Shaping a minibinder against an AhpC/TSA family protein

A tyrosine on a loop, next to a helix rich in charged side chains, marks the binding site on this target, an AhpC/TSA family protein from Methylophilaceae. All structures and outcomes here are computed rather than measured, with each effect judged from a predicted interface.

Target sequence: MNKKWIWALLVCLVSLPVYADGFQVFQSGSRQAIEQRHAGKAMIMAFWSLDCTYCADDLAALGEVVRQHPAVRFVIVNTDQDHAAEAAVFLDRLKLPVHERWQFGQVDVERLRYNIDRHWYGELPRTYFYNQRREVQIVSGKPDAAWLKRWTMSLQ

Starting binder sequence: DKKYNLNEFLKITHLLYIDIYLKDPEKADRVGKKFYKEKKELIKKIQKDGYIKESKLLKFLNKTKNQ

The two are predicted to dock like this:
Amino acid sequence: MNKKWIWALLVCLVSLPVYADGFQVFQSGSRQAIEQRHAGKAMIMAFWSLDCTYCADDLAALGEVVRQHPAVRFVIVNTDQDHAAEAAVFLDRLKLPVHERWQFGQVDVERLRYNIDRHWYGELPRTYFYNQRREVQIVSGKPDAAWLKRWTMSLQ
Amino acid sequence: DKKYNLNEFLKITHLLYIDIYLKDPEKADRVGKKFYKEKKELIKKIQKDGYIKESKLLKFLNKTKNQ
């Protein structure tokens, strides 16, 4: 086998799809990949959408937690499958200290949610809070300040 | 006419879609785009009104089943 073709195949395999507006494409298996990448660290994985009434306030509150606790990884996932440019503008106005931003890929949204979490019926905001030991707490709706404080204290 | 809140609507409609998908993936493909778009509009209305009436919920479910 020619060595030149081996290098060409490796280059093709490294090409990953990214939306033009800086979103990674969220698909089956993305939750597990994110969890593995941040293993051993506390992480907030927050699902949101453009037409979610409370998502702006939720993301802002989570961002403040991350600013106060910079060791916490902040991963946000837009569940819209279109309007990526509008989503980027919305997030830019919030000035969030995010580590990763994702948008749902072009798959059936109900199936993708089922793959993410069989107990998730689509309510937003929805947030997965991971401690350093990979234990997860799940909140649907905006958690109140007292809940967020207790969670951050539990990271000791 | 019984009223359902947003979370009840989301649960009922999601579980119906998943039941269709698990039994007949090709049918689920036929309903996917319409189910998604119409469901988003109903969610917006429920967010505004605080509820959906059972008659309207059943109409949506029957429309989804009969695709």
């Amino acid at each position: 086998m020619n060595k030149k073709w081996i290098w060409a195949l490796l280059v093709c395999l490294v090409s990953l799809p990214v939306y033009a507006d800086g979103f990674q494409v969220f698909q089956s298996g993305s939750r597990q990949a994110i969890e593995q990448r941040h293993a051993g660290k506390a992480m907030i994985m927050a699902f949101w959408s453009l037409d979610c009434t409370y998502c702006a306030d939720d993301l802002a509150a989570l961002g403040e937690v991350v600013r106060q606790h910079p060791a916490v990884r902040f991963v946000i996932v837009n569940t819209d499958q279109d309007h990526a440019a509008e989503a980027a503008v919305f997030l830019d106005r919030l000035k969030l200290p995010v580590h990763e931003r994702w948008q749902f890929g072009q798959v059936d949204v109900e199936r993708l949610r089922y793959n993410i979490d069989r107990h998730w019926y689509g309510e937003l905001p929805r947030t997965y809070f991971y401690n350093q030991r990979r234990e997860v707490q799940i909140v649907s709706g905006k958690p109140d300040a007292a809940w967020l404080k207790r969670w951050t204290m539990s990271l000791q | 006419d019984k009223k359902y809140n947003l979370n009840e609507f989301l649960k009922i409609t999601h579980l119906l879609y998943i039941d269709i998908y698990l039994k007949d993936p090709e049918k689920a493909d036929r309903v996917g785009k319409k189910f998604y778009k119409e469901k988003k509009e109903l969610i917006k209305k429920i967010q505004k009104d605080g509820y959906i009436k059972e008659s309207k919920l059943l109409k949506f479910l029957n429309k989804t089943k009969n695709q």

The 67-residue binder is the first template, and a mutant replaces the template only by improving on it. On its first helix, L10, K11, H14 and L15 surround the target tyrosine, Y121, while H14 and Y17 hydrogen-bond to target E110 and D108. Binder I18 and Y21 rest against target Y114 and R111. On the second helix, D29 pairs with target R111, K39 with target E110, and K40 with target D51 and D80.

The first mutant, D29→I with K40→E, is predicted to weaken binding greatly. No reliable pose emerges, but both substitutions remove salt-bridge partners, and E40 would plausibly repel target D51 and D80.

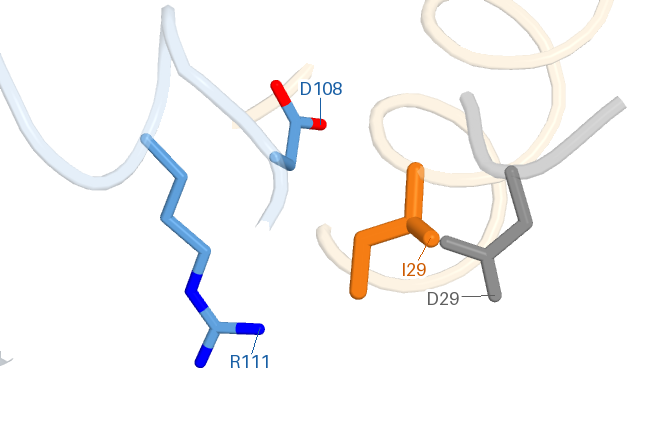
D29→I near target D108 and R111, with the old side chain gray, the new one orange and target residues blue. Only one of the repeated predictions is pictured each time, with dashes for its possible hydrogen bonds; the text follows the consensus of the predictions, so the two can differ.

With K11→M and H14→Y, the modelled interface deteriorates. M11 still touches target Y121, but Y14 trades the hydrogen bond to target E110 for one to the target R118 backbone, and binder L15 loses Y121. The larger ring may fit less comfortably here.

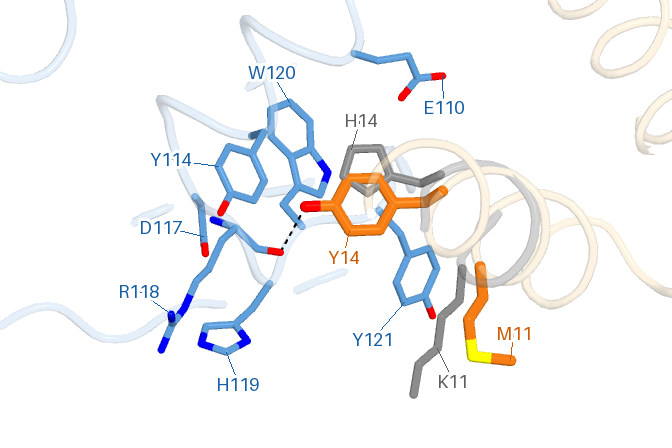
H14→Y and K11→M beside target E110, R118 and Y121.

Y17→K with I18→K is predicted to be very harmful. K17 forms a salt bridge with target D108 but loses target R111, while K18 stays against target Y114. Flexible, charged lysines probably cover this surface less well than a ring and a branched hydrocarbon.

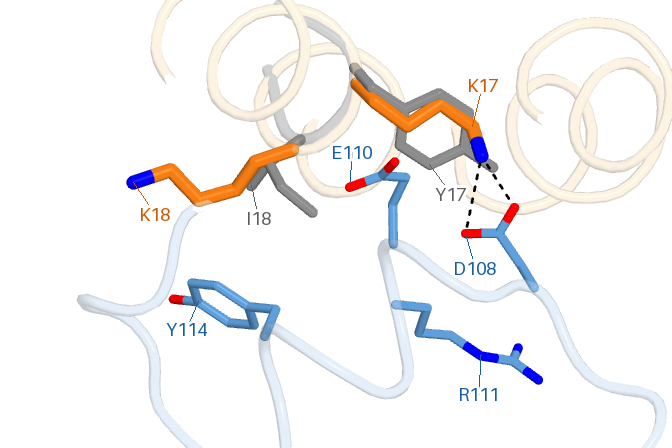
Y17→K and I18→K with target D108, E110, R111 and Y114.

Combining L15→R, Y21→Q and Y36→F is predicted to weaken binding sharply. The original residues lie against target Y121, R111 and V109, respectively. The mutant cannot be placed with confidence, so the cause remains unresolved.

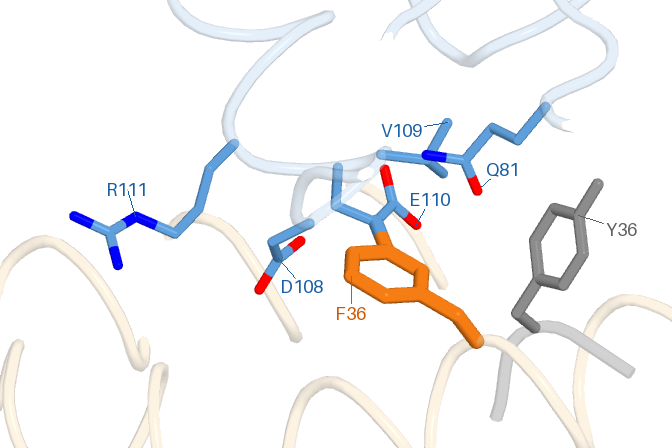
Y36→F near target Q81, D108, V109 and E110.

The pair L10→R and F35→L is predicted to be harmful. R10 keeps the contacts with target Y121 and E123 and adds a hydrogen bond to the target G122 backbone. L35 no longer reaches target E110 as the phenylalanine does, a loss that may outweigh the gain.

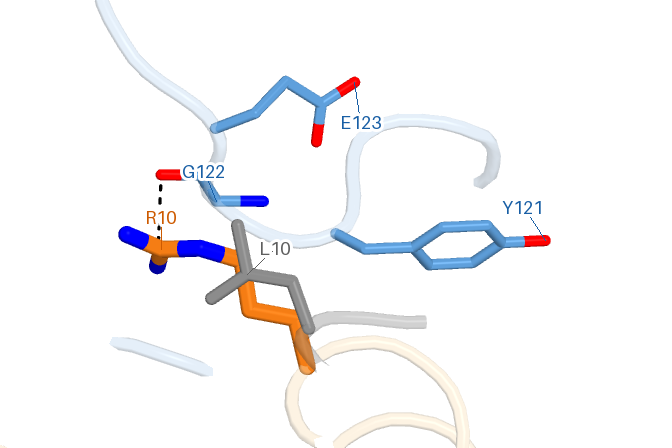
L10→R beside target Y121, G122 and E123.

Together, L10→Q, H14→Y and D29→T leave predicted binding about the same, and the template stays. Q10 and Y14 hydrogen-bond to the target backbone at G122 and R118, and T29 hydrogen-bonds to target R111. These bonds, with Y14 now touching target Y114, may offset losses that include the bond to E110 and the salt bridge to R111.

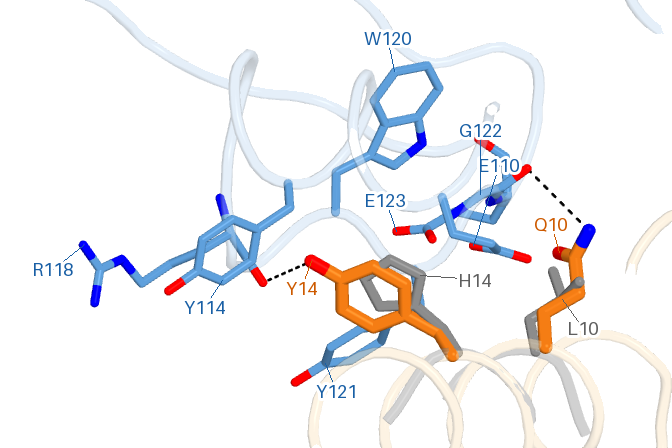
H14→Y and L10→Q with target E110, Y114, R118, Y121 and G122.

K11→Q with D29→L is predicted to strengthen binding, and this mutant becomes the template. Q11 lies against target Y121 as lysine does, while L29 gives up the salt bridge to target R111 and binder K40 loses target D80. The contacts do not explain the gain.

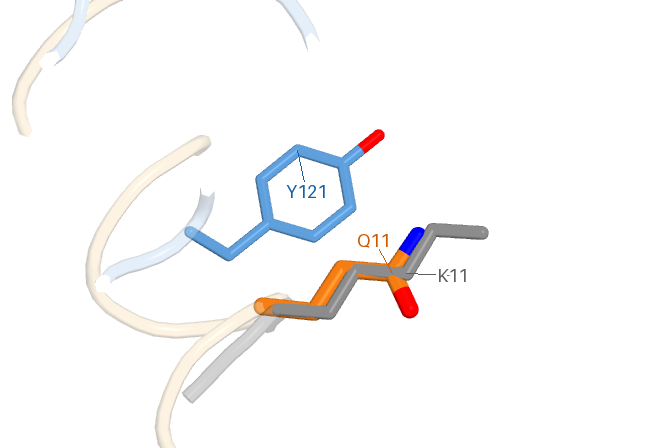
K11→Q beside target Y121.

When H14→F and Q47→R are added, the modelled interface deteriorates badly. R47 gains a salt bridge to target D51, but F14 loses target E110 and Y114, and binder L15 slips off target Y121. Phenylalanine lacks histidine's hydrogen-bonding ring nitrogens, which may account for part of the decline.

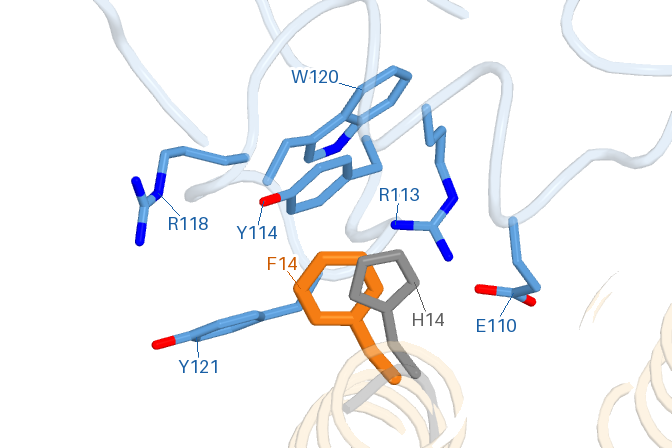
H14→F among target E110, R113, Y114 and Y121.

Q11→K with L16→F is predicted to be helpful, and both substitutions join L29 in the template. The restored lysine keeps the contact with target Y121, and neither residue at position 16 steadily touches the target. F16 might support the binder's own fold, but the contacts offer no explanation.

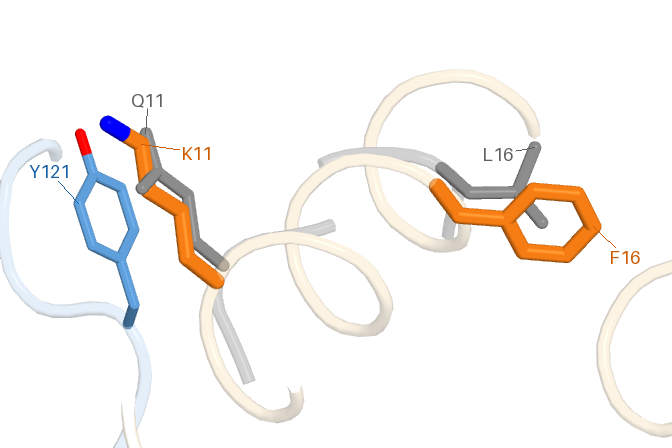
Q11→K and L16→F with target Y121.

A mutant carrying H14→N, Y17→S and Q47→K is predicted to bind far more weakly, and its pose is uncertain. In the template, these positions hydrogen-bond to target E110, D108 and the D51 backbone. Asparagine and serine are polar, but probably too small to replace the two rings.

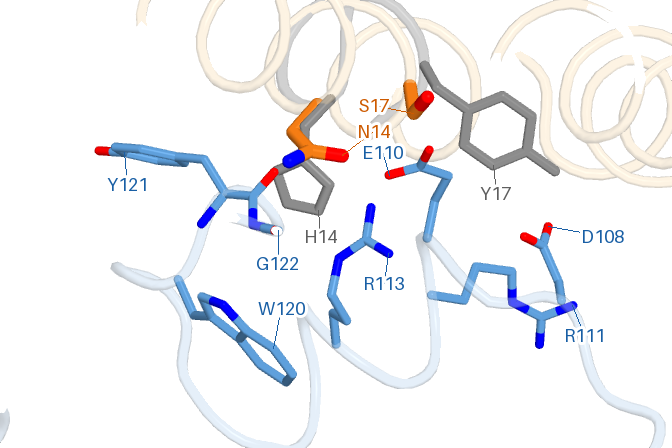
H14→N and Y17→S laid onto the template's pose, near target D108, E110 and Y121.

The substitutions D1→E and L15→Q are predicted to weaken binding. Position 1 makes no lasting target contact in either form, whereas Q15 only grazes the target Y121 ring that leucine lies against. Lost nonpolar packing is the likelier cause.

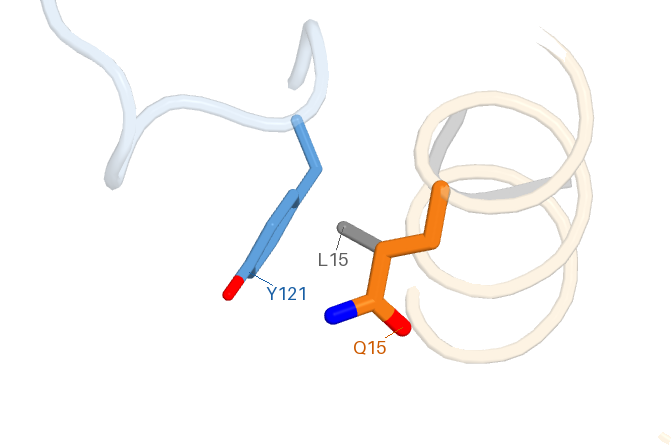
L15→Q beside target Y121.

With H14→K and Y21→Q, the modelled interface deteriorates severely, leaving no dependable pose. Lysine could in principle pair with target E110, but charge apparently cannot make up for removing both the histidine that touches target Y114 and Y121 and the tyrosine on target R111.

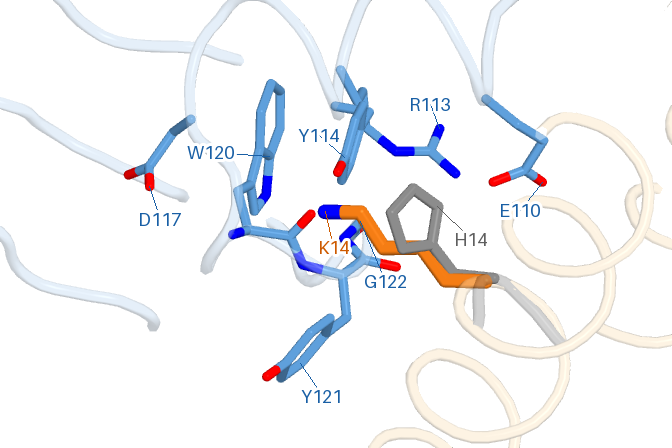
H14→K laid onto the template's pose, near target E110, Y114 and Y121.

L29→D, G32→Q and K34→E together are predicted to strengthen binding, and all three enter the template. D29 restores the salt bridge to target R111, and Q32 reaches target D108 from a position that had no side chain. E34 has no steady target partner. The added contacts plausibly help, although no substitution is tested alone.

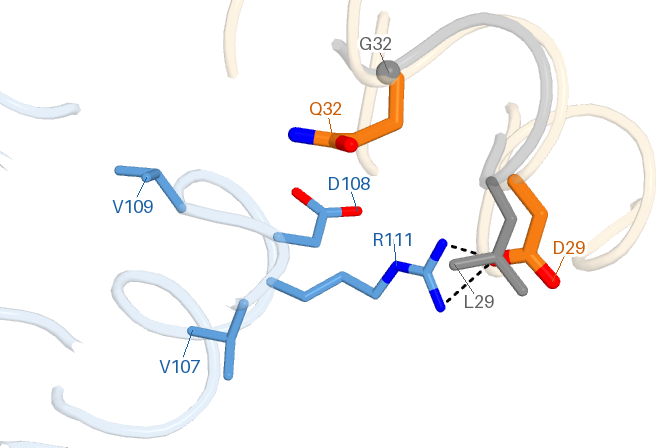
L29→D and G32→Q near target D108 and R111.

The combination of L10→Q, L15→V and Y17→F is predicted to be very harmful. Q10 again bonds to the target G122 backbone, and V15 still touches target Y121. F17 keeps its packing but cannot hydrogen-bond to target D108. Since Q10 appears in an earlier harmless mutant, the missing hydroxyl or the shorter valine is more suspect.

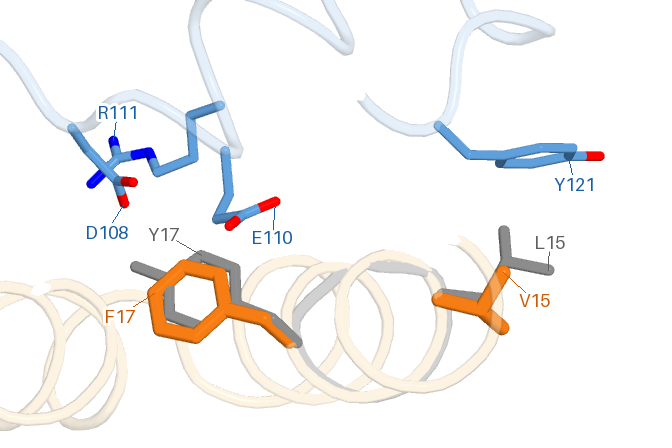
Y17→F and L15→V with target D108, E110, R111 and Y121.

Predicted binding weakens greatly with N7→R and H14→V. R7 loses a marginal contact with target E123, and V14 retains only target Y121. Binder F35 also leaves target E110. New hydrogen bonds from binder Y36 to target D108 and the E110 backbone apparently fail to compensate.

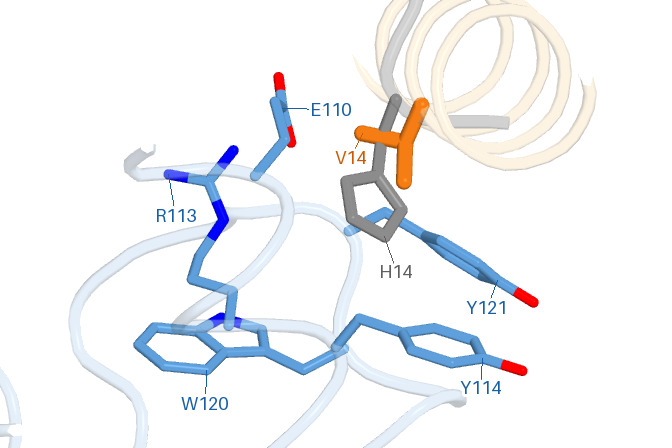
H14→V among target E110, Y114 and Y121.

Introducing I18→W, P25→I and D29→T makes the modelled interface deteriorate steeply. W18 spans target R111 and Y114, I25 remains peripheral, and T29 swaps the R111 salt bridge for a hydrogen bond. Meanwhile, binder H14 loses target E110 and L15 loses target Y121, suggesting that the bulky tryptophan displaces the first helix.

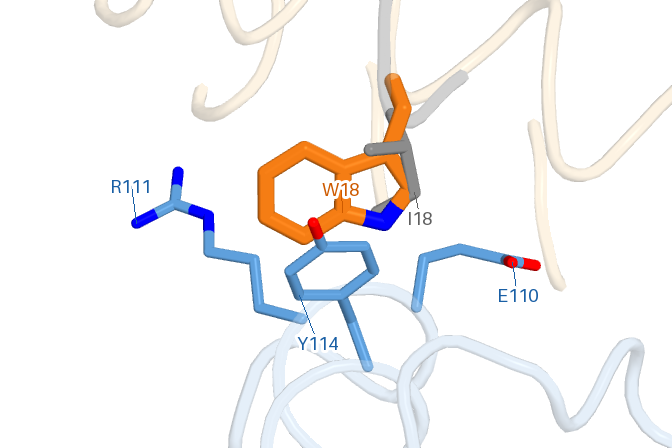
I18→W beside target E110, R111 and Y114.

L10→I with Y21→V is predicted to be harmless but brings no clear gain, so the template is kept. I10 shifts from target E123 to Y121 and G122, and V21 still meets target R111. Binder H14 loses target Y114 while the binder P25 backbone gains a hydrogen bond to R111, changes that may balance.

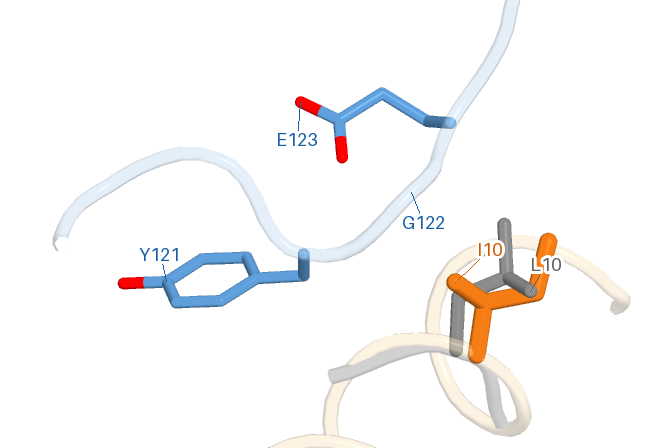
L10→I near target Y121, G122 and E123.

L10→Y, H14→V and I18→M are jointly predicted to weaken binding severely, and no trustworthy pose results. Valine cannot supply the hydrogen bond to target E110, though altered packing against target E123 and Y114 may also contribute.

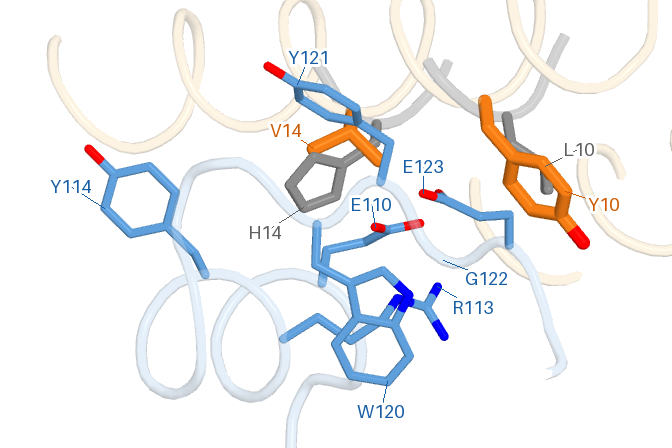
H14→V and L10→Y laid onto the template's pose, near target E110, Y114, Y121 and E123.

The best design overall is the template formed by L29→D, G32→Q and K34→E. Because positions 11 and 29 revert, it differs from the start only by L16→F, G32→Q and K34→E. Its interface is confidently modelled, and its predicted binding is much stronger than at the start.

Final binder sequence: DKKYNLNEFLKITHLFYIDIYLKDPEKADRVQKEFYKEKKELIKKIQKDGYIKESKLLKFLNKTKNQ

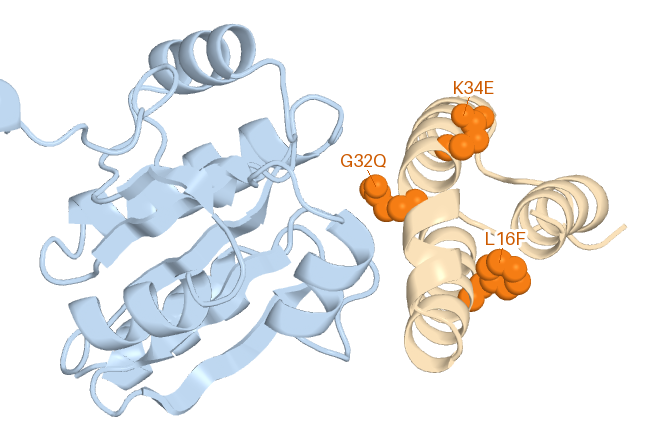
The final complex, with the target pale blue, the binder pale orange and side chains that differ from the start as orange spheres.

For this target, the predictions favor a first helix that combines packing with hydrogen bonds to acidic residues. Histidine at 14 bonds to target E110 while touching Y114 and Y121, and tyrosine at 17 bonds to target D108. Medium-sized nonpolar side chains, leucine at 15 and isoleucine at 18, cover the two target tyrosines, with K11 also lying on Y121. Positions 10 and 21 appear more tolerant, accepting isoleucine and valine together.

On the second helix, the favored design sets Q32 against target D108, F35 and K39 against E110, and Y36 against V109. Aspartate at 29 complements target R111, although an improved mutant also does without it. With the caution that every mutant carries several substitutions, the predictions argue against replacing H14, removing the ring or hydroxyl of Y17, shrinking F35, or placing polar residues at 15, charged or very bulky ones at 18, or an acid at 40.